Fitting a nanobody to a peptidylprolyl isomerase

A site that mixes oily side chains, exposed backbone and acidic loops poses a chemical problem: a binder must cover the greasy parts without stranding polar groups that would rather face water. This is the surface offered by a peptidylprolyl isomerase from Diacronema lutheri, and the binder here is a nanobody. Every structure and outcome below is computed, not measured.

Target sequence: MGEDTAAAAPAAEPPGGGVTHEIVRPGNGVTRPRVGSLVTVHYVGTLRSSGKTFDTSRTAGKKPISFRIGEDQVIRGCEIGVLRMSLGERALLTIPSRLGYGDAGGGGGIVPPNADLVFDVELLEIEGRSVAAIGRYEAEVRKWATTKLDAFDADDKFRAKRLREHGTRDGYAAFLDAKVREKLSAVPMHKVGGA

Starting nanobody: QVQLVESGGGLVQPGGSLRLSCVASGFTVRNYGMNWFRQAPGKEREFVAGVLLGFNSEYYADSVKGRFTVSRDDAKNTVYLQMNSLKPEDTGVYYCKREKYGNPAALWGQGTQVTVSS

The two are predicted to dock like this:
């Protein structure tokens, strides 16, 4: 029964479009790319069957690469996988051959026909913003929220106003938490199809 | 129309260089694996070099490693093959090929002749 669970869903795509996603190092959990985002990654691509590396950005002299999601600049499985990642995340993406190089394979045979792939991907930037830049912005936004709570605790007029608006201190804190999330999730906002 | 047009072939002395171009029409080369093949008289087509769809991998047949370089110019929708230190055994018709996931069959250009002789 359990051995056939994955095979028992051939008519519908599982969550994640058929790409298995294993987090190696979590990202920030809030800043995510969208279709149309320009992303910069490090990666190591291996054949699932043998573990043999067929493509990587991590060898000496190579640099991270950038691509725009949704423009077929990388294999479909990588697009699907990267859309599920947050900034700073490193993940293993197991990609079935139909979302990779298919029954034709690629690279003159370097990727054989029907090869399932594993990509070790590190999401370094979204729209030119790095982990460090987002980290500084995140710290500023969280300090803003702390400052507002400190004012609530220290200023009777400020507190009365916010209690009228949000009911309780916990309600105001929850409002501030929502605002922090909104500010952080909006950082890489660009028009889709700008090119 | 969807097509590949090779150019840049010719007659060259051993040790010489040539640069082949493959201009694509009707599709974007960035979205596909792109390969060069060659066919010597009386022999089957053989893989020479290519660029894998994805991040940046270039692949070379052992017989051309260190002498040939494949590259892609997305702005011109063109794939190049720089051939240095040419040898008589490099003689043949060079074809550009577009790879694709699964079926249907690959797209081939018409080829360009390279002749290396004294």
């Amino acid at each position: 029964m359990g051995e056939d669970t994955a095979a028992a869903a051939p008519a519908a795509e599982p969550p994640g479009g058929g790409v298995t996603h294993e987090i190696v190092r979590p990202g920030n959990g809030v800043t995510r790319p969208r279709v149309g985002s320009l992303v910069t990654v490090h990666y190591v691509g291996t054949l699932r069957s043998s573990g043999k590396t067929f493509d990587t950005s991590r060898t000496a002299g190579k640099k991270p690469i950038s691509f725009r999601i949704g423009e077929d600049q990388v294999i479909r499985g990588c697009e699907i996988g990267v859309l599920r990642m947050s900034l700073g995340e490193r993940a293993l993406l197991t990609i079935p051959s139909r979302l990779g190089y298919g029954d034709a394979g690629g690279g003159g045979g370097i990727v054989p026909p029907n090869a399932d792939l594993v990509f070790d991907v590190e999401l370094l930037e979204i729209e030119g913003r790095s982990v460090a830049a987002i980290g500084r912005y995140e710290a500023e936004v969280r300090k803003w929220a702390t400052t507002k709570l400190d004012a609530f605790d220290a200023d009777d007029k400020f507190r009365a106003k916010r209690l009228r608006e949000h009911g309780t201190r916990d309600g105001y804190a929850a409002f501030l938490d929502a605002k922090v999330r909104e500010k952080l999730s909006a950082v890489p906002m660009h028009k889709v199809g700008g090119a | 129309q969807v097509q590949l047009v090779e150019s840049g072939g010719g007659l060259v002395q051993p040790g010489g260089s040539l640069r082949l171009s493959c201009v694509a029409s009707g599709f974007t080369v960035r979205n596909y694996g792109m390969n060069w093949f060659r066919q010597a008289p009386g022999k089957e087509r053989e893989f020479v070099a290519g660029v894998l769809l994805g991040f940046n991998s270039e692949y070379y047949a052992d017989s051309v490693k260190g002498r040939f370089t494949v590259s892609r110019d997305d702005a011109k929708n063109t794939v190049y093959l720089q051939m240095n230190s040419l040898k008589p055994e490099d003689t043949g018709v060079y074809y550009c090929k577009r790879e694709k996931y699964g079926n249907p069959a690959a797209l081939w250009g018409q080829g360009t002749q390279v002749t290396v002789s004294s």

Residues are numbered sequentially along each chain, not by an antibody scheme. In the starting model, CDR2 supplies Leu52, Leu53 and Phe55 to a hydrophobic region, with Phe55 among target Tyr43, Ile65, Val74, Cys78 and Phe119. CDR1 meets target Asp72 and Gln73, while CDR3 and framework Phe47 reach the target's glycine-rich loop around Gly107. Each mutant is compared with the parent sequence, meaning the best design so far.

1. Flagging p.Glu99Asp: probably tighter than the parent sequence, by prediction, so it is carried forward. In CDR3, Glu99 rests against target Gly106 and hydrogen-bonds to the Gly107 backbone, whereas the shorter Asp only grazes them. Nearby, binder Tyr59 trades contact with target Gly107 for target Phe54. A shorter acid may crowd this loop less, though the contacts do not clearly explain the gain.

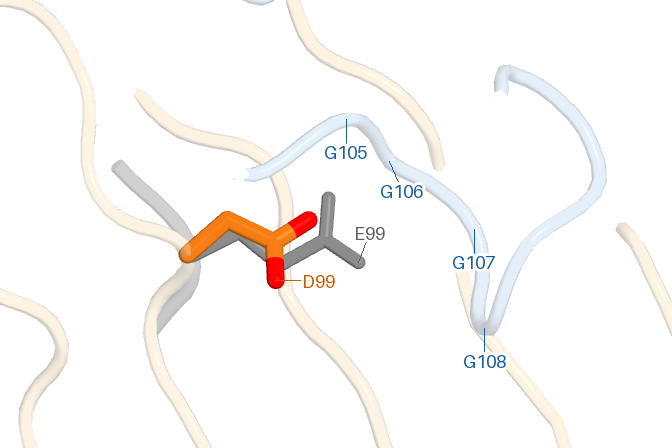
The p.Glu99Asp site beside target Gly105 to Gly108, with the old side chain gray, the new one orange and target residues blue. Dashes in these pictures mark polar contacts in a single prediction; some don't hold up in repeat predictions, and the text doesn't count them.

2. On the matter of p.Phe55Ile with p.Tyr101Phe, predicted binding suffers badly, and the mutant cannot be placed reliably. In the parent, Phe55 fills the hydrophobic pocket and CDR3's Tyr101 hydrogen-bonds to the target Arg76 backbone. Ile lacks the ring's reach and Phe lacks the hydroxyl, so either loss could be responsible.

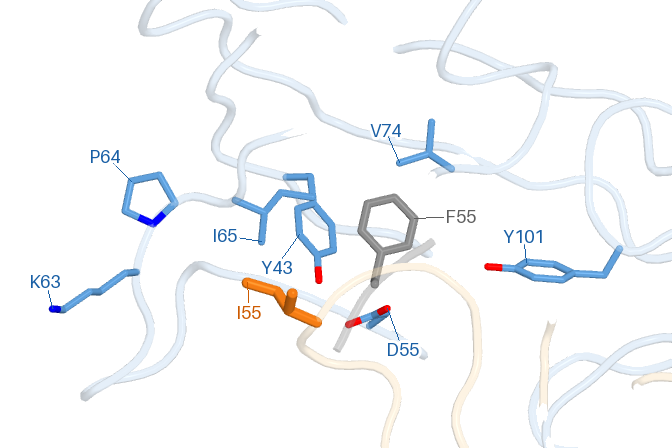
The p.Phe55Ile site, overlaid on the parent's pose, near target Tyr43, Ile65 and Val74.

3. In the presence of p.Arg30Leu, modelled binding appears greatly diminished. Arg30 in CDR1 lies along target Gln73 and hydrogen-bonds to its backbone, while Leu finds no lasting partner. This polar edge seems to need a long side chain that can donate hydrogen bonds.

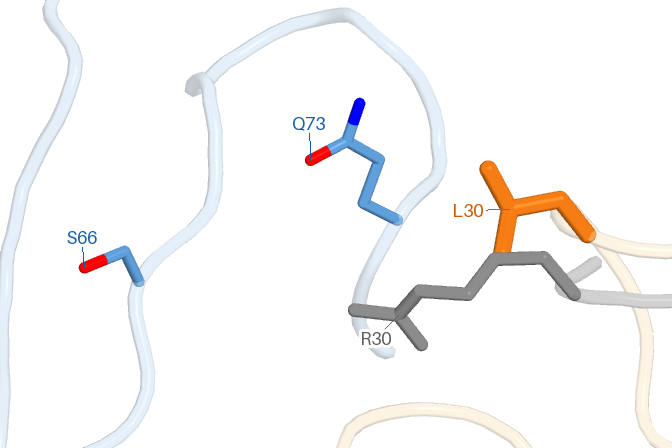
The p.Arg30Leu site with target Ser66 and Gln73.

4. Given p.Gly54Met, the mutant is expected to fall short of the parent sequence. Gly54 in CDR2 only skims the target, and Met settles against target Tyr43, Ile65 and Val74. However, binder Leu53 loses its backbone hydrogen bond to target Tyr101, and Phe55 loses touch with target Val74. The added bulk probably displaces neighbours that already fit.

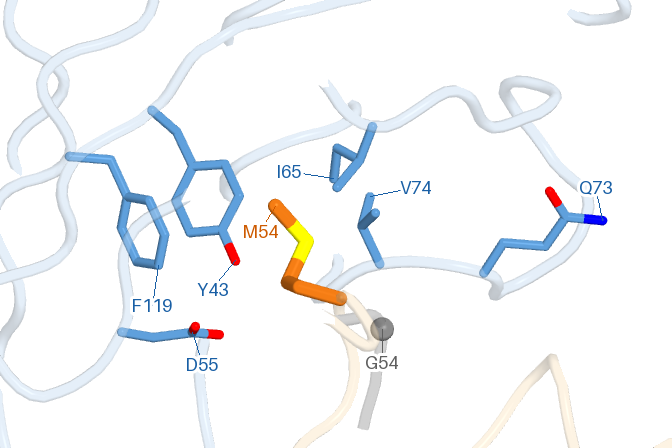
The p.Gly54Met site among target Tyr43, Ile65, Gln73 and Val74.

5. Flagging p.Asn35Ser with p.Tyr59Ser: predicted to be looser than the parent sequence. Position 35 in CDR1 gives up a faint touch on the glycine-rich loop. In CDR2, Tyr59 leans on target Phe54 and Ile110 and hydrogen-bonds to the Phe54 backbone; Ser keeps Ile110 but bonds to the target Gly107 backbone instead. Losing the ring is a plausible cost, although the mutations are not separated.

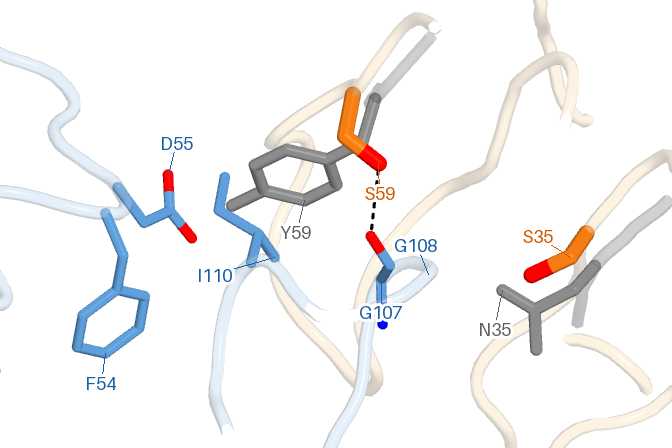
The p.Tyr59Ser and p.Asn35Ser sites near target Phe54, Gly107, Gly108 and Ile110.

6. On the matter of p.Arg30Ser with p.Gly54Tyr, computed binding suffers severely, and no dependable arrangement emerges. Ser is probably too short to replace Arg30's bond to target Gln73, while Tyr puts a large ring where Gly54 skimmed the surface. Both could contribute.

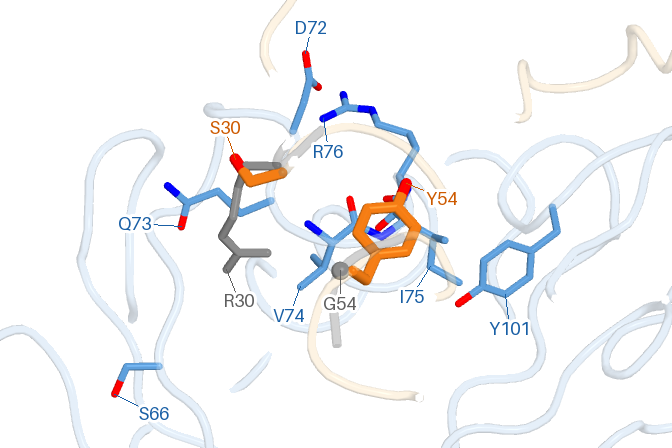
The p.Gly54Tyr and p.Arg30Ser sites, overlaid on the parent's pose, near target Asp72 to Arg76.

7. In the presence of p.Arg30Ser, p.Asn31Ser and p.Ala105Pro, predicted binding appears diminished. Ser30 only brushes target Asp72 and Gln73, without the arginine's hydrogen bond. Ser31 contacts target Asp72 as Asn did, and position 105 in CDR3 stays clear of the target. Position 30 is the likeliest cause, in keeping with mutant 3.

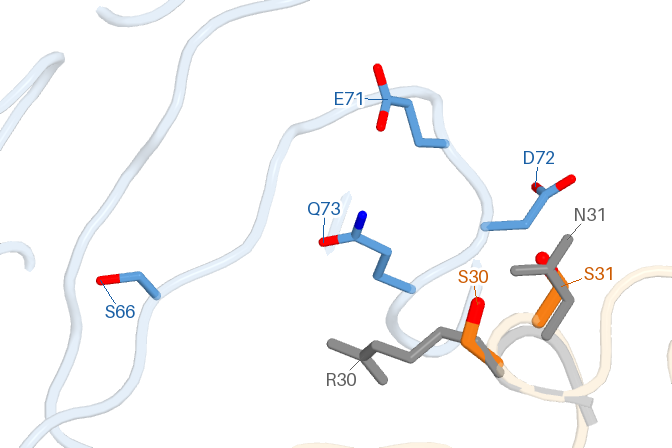
The p.Asn31Ser and p.Arg30Ser sites beside target Glu71, Asp72 and Gln73.

8. Given p.Asn31Ser, p.Leu53Lys and p.Pro104Ala, the mutant is expected to surpass the parent sequence, and all three are kept. Lys53 retains leucine's contact with target Ile75 and adds a salt bridge and a hydrogen bond to target Asp72, the latter through the target's backbone. Ser31 also bonds to that backbone, while position 104 in CDR3 remains uninvolved. Lysine's oily stem and charged tip suit this boundary, but no mutation earns sole credit.

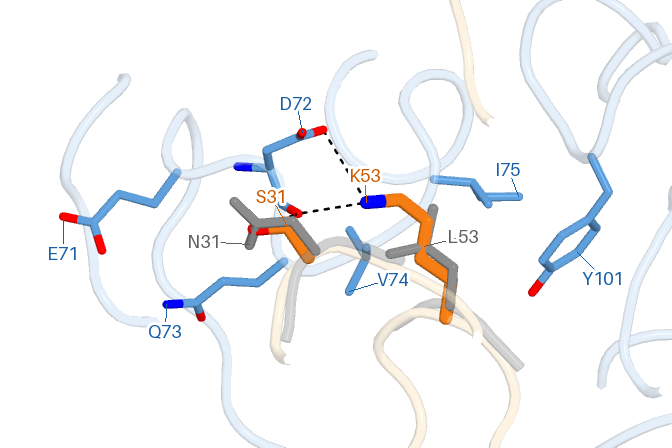
The p.Leu53Lys and p.Asn31Ser sites with target Glu71, Asp72 and Ile75.

9. Flagging p.Ser31Gly: probably indistinguishable from the parent sequence in predicted binding, so Ser stays. Gly loses the hydrogen bond to target Asp72 and makes only glancing contact. That bond apparently contributes little.

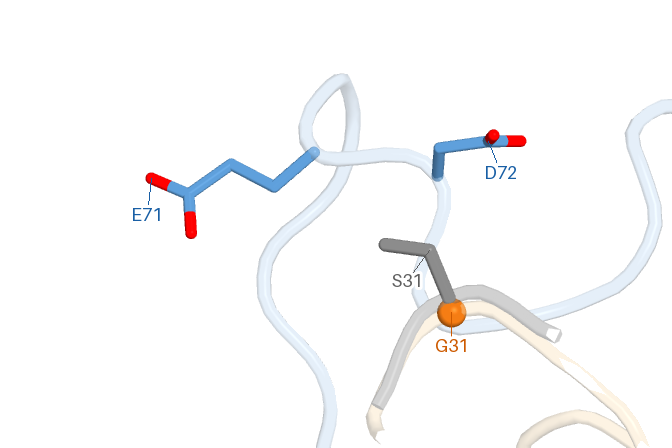
The p.Ser31Gly site beside target Glu71 and Asp72.

10. On the matter of p.Lys100Phe, modelled binding suffers. Both side chains at this CDR3 position touch target Ala104, but only Lys forms a salt bridge with target Asp103. Binder Tyr59 also shifts its hydrogen bond from the backbone of target Phe54 to that of Gly107. Charge seems more useful here than hydrophobic area.

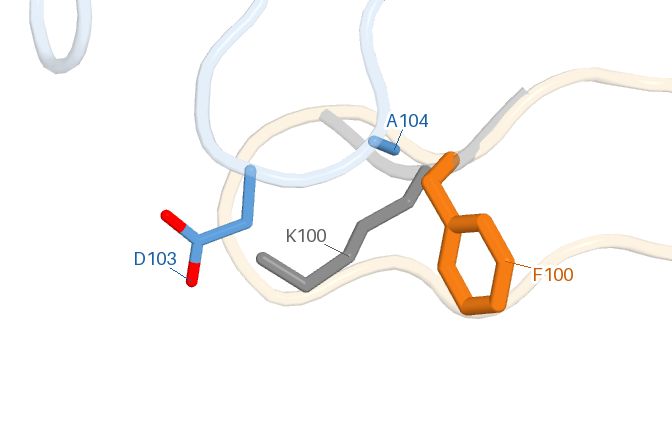
The p.Lys100Phe site with target Asp103 and Ala104.

11. In the presence of p.Ser31Arg and p.Asn103Asp, predicted binding appears enhanced, and this becomes the parent sequence. Arg31 swaps serine's bond to target Asp72 for one to the Glu71 backbone, and lies against target Asp4 and Asp72. The target's acidic N-terminus also joins in, with its Glu3 meeting binder Val2 and Gly26, and its Asp4 meeting Thr28. A positive side chain suits these surroundings, but binder position 103 changes too, despite having no persistent contact.

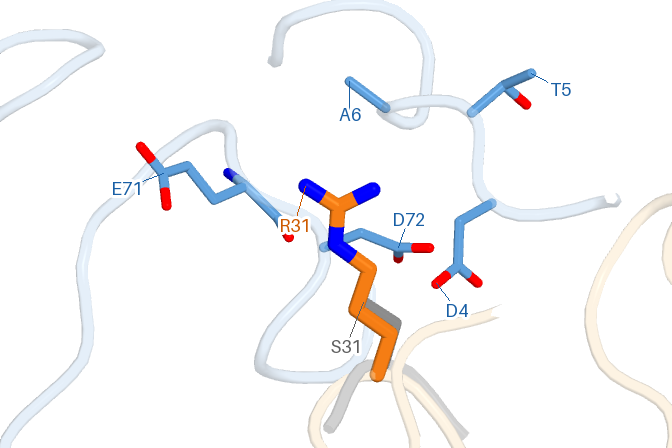
The p.Ser31Arg site between target Asp4 to Ala6 and target Glu71 and Asp72.

12. Given p.Arg31Ser with p.Glu58Thr, the mutant is expected to roughly equal the parent sequence, which stays. Ser31 regains its bond to the target Asp72 backbone, and position 58 in CDR2 is uninvolved either way. Val2, Gly26 and Thr28 lose the N-terminal contacts just described. Unless Thr58 compensates, those contacts matter less than they seem to, leaving the previous gain unexplained.

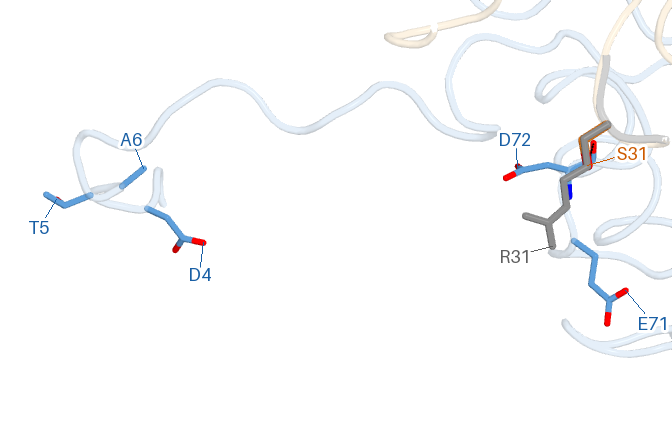
The p.Arg31Ser site with target Asp4, Glu71 and Asp72.

13. Flagging p.Arg31His, p.Tyr32Arg and p.Tyr59Arg: predicted to be far looser than the parent sequence. His31 moves to target Gln73, Arg32 lacks tyrosine's hydrogen bond to target Asp4, and other N-terminal contacts disappear. Arg59 keeps target Ile110 but loses Phe54. Binder Leu52 picks up target Gly107 and Ile110, evidently too little to compensate, and the blame cannot be apportioned.

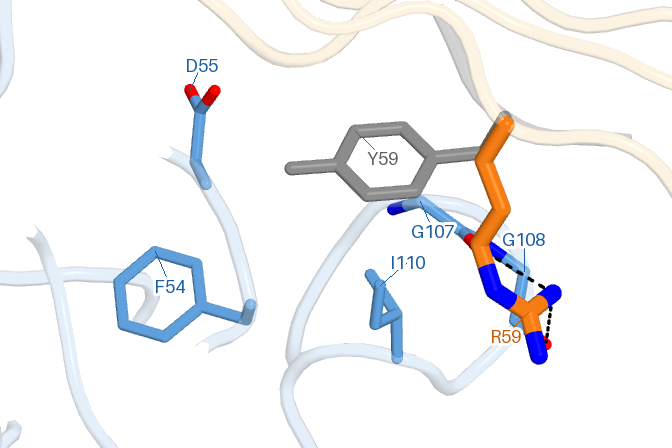
The p.Tyr59Arg site near target Phe54, Gly107 and Ile110.

14. On the matter of p.Asn56Gly, computed binding is essentially unaffected, and the parent stays. This CDR2 position loses only a light touch on target Ile65. Hydrogen bonds from binder Tyr32 to target Asp4 and from Ser57 to target Tyr43 also vanish, suggesting that they are dispensable.

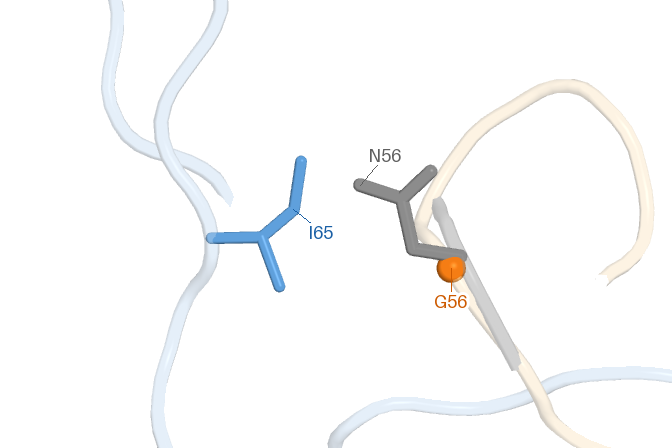
The p.Asn56Gly site beside target Ile65.

15. In the presence of p.Thr28Asn, p.Tyr59Ile and p.Arg98Tyr, predicted binding appears sharply diminished. Position 28 in CDR1 loses its hydrogen bonds to target Asp4, and position 98 in CDR3 its salt bridge with target Glu3. Ile59 touches target Gly107 and Ile110 but abandons Phe54, while binder Arg30 loses its bond to target Gln73. Several of these losses probably add up.

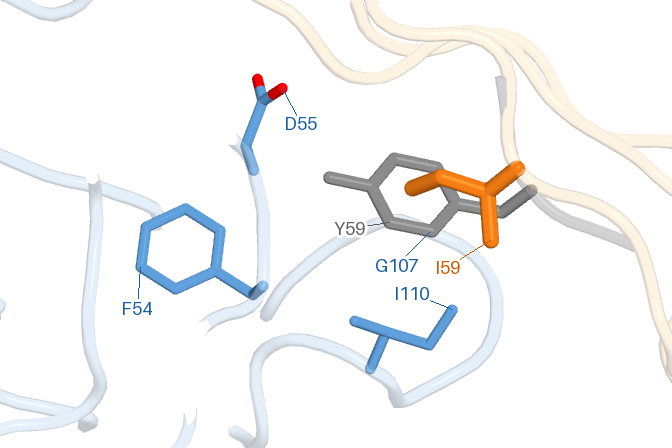
The p.Tyr59Ile site near target Phe54, Gly107 and Ile110.

The best design overall is mutant 11, which carries p.Asn31Arg, p.Leu53Lys, p.Glu99Asp, p.Asn103Asp and p.Pro104Ala relative to the start. It is predicted to bind far better than the starting nanobody, with a confidently modelled interface.

Final nanobody: QVQLVESGGGLVQPGGSLRLSCVASGFTVRRYGMNWFRQAPGKEREFVAGVLKGFNSEYYADSVKGRFTVSRDDAKNTVYLQMNSLKPEDTGVYYCKRDKYGDAAALWGQGTQVTVSS

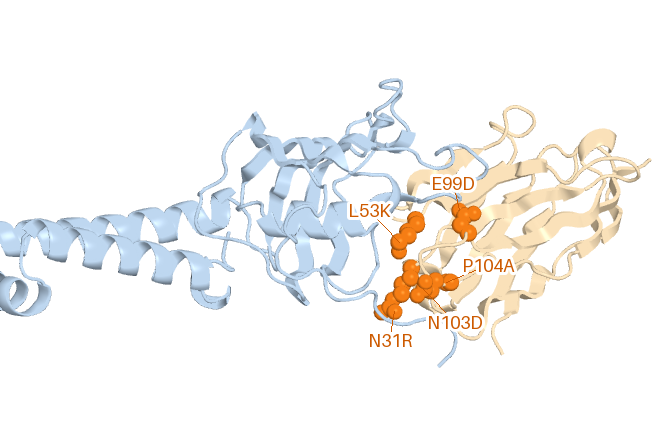
The final complex, with the target pale blue, the binder pale orange and side chains that differ from the start as orange spheres.

The predictions favor a hydrophobic centre with a polar, largely positive rim. In the centre, binder Leu52 and Phe55 cover the target's oily residues, with a small Gly54 leaving them room. Tyr59 and Tyr101 offer both a ring and a hydrogen bond to target backbone. Every mutant replacing Phe55 or either of these tyrosines fares worse, though always alongside other mutations.

At the rim, the models favor Arg30 against target Gln73, Lys100 beside target Asp103, and Asp over Glu at position 99, where the final model shows a bond to the target Gly107 backbone. Lys53 fits between target Ile75 and Asp72, although it is never tested alone. Positions 31 and 56 are more forgiving, and contacts with the target's N-terminus are of uncertain value. The changes to avoid are bulk at position 54 and hydrophobic replacements for the charged side chains at 30 and 100.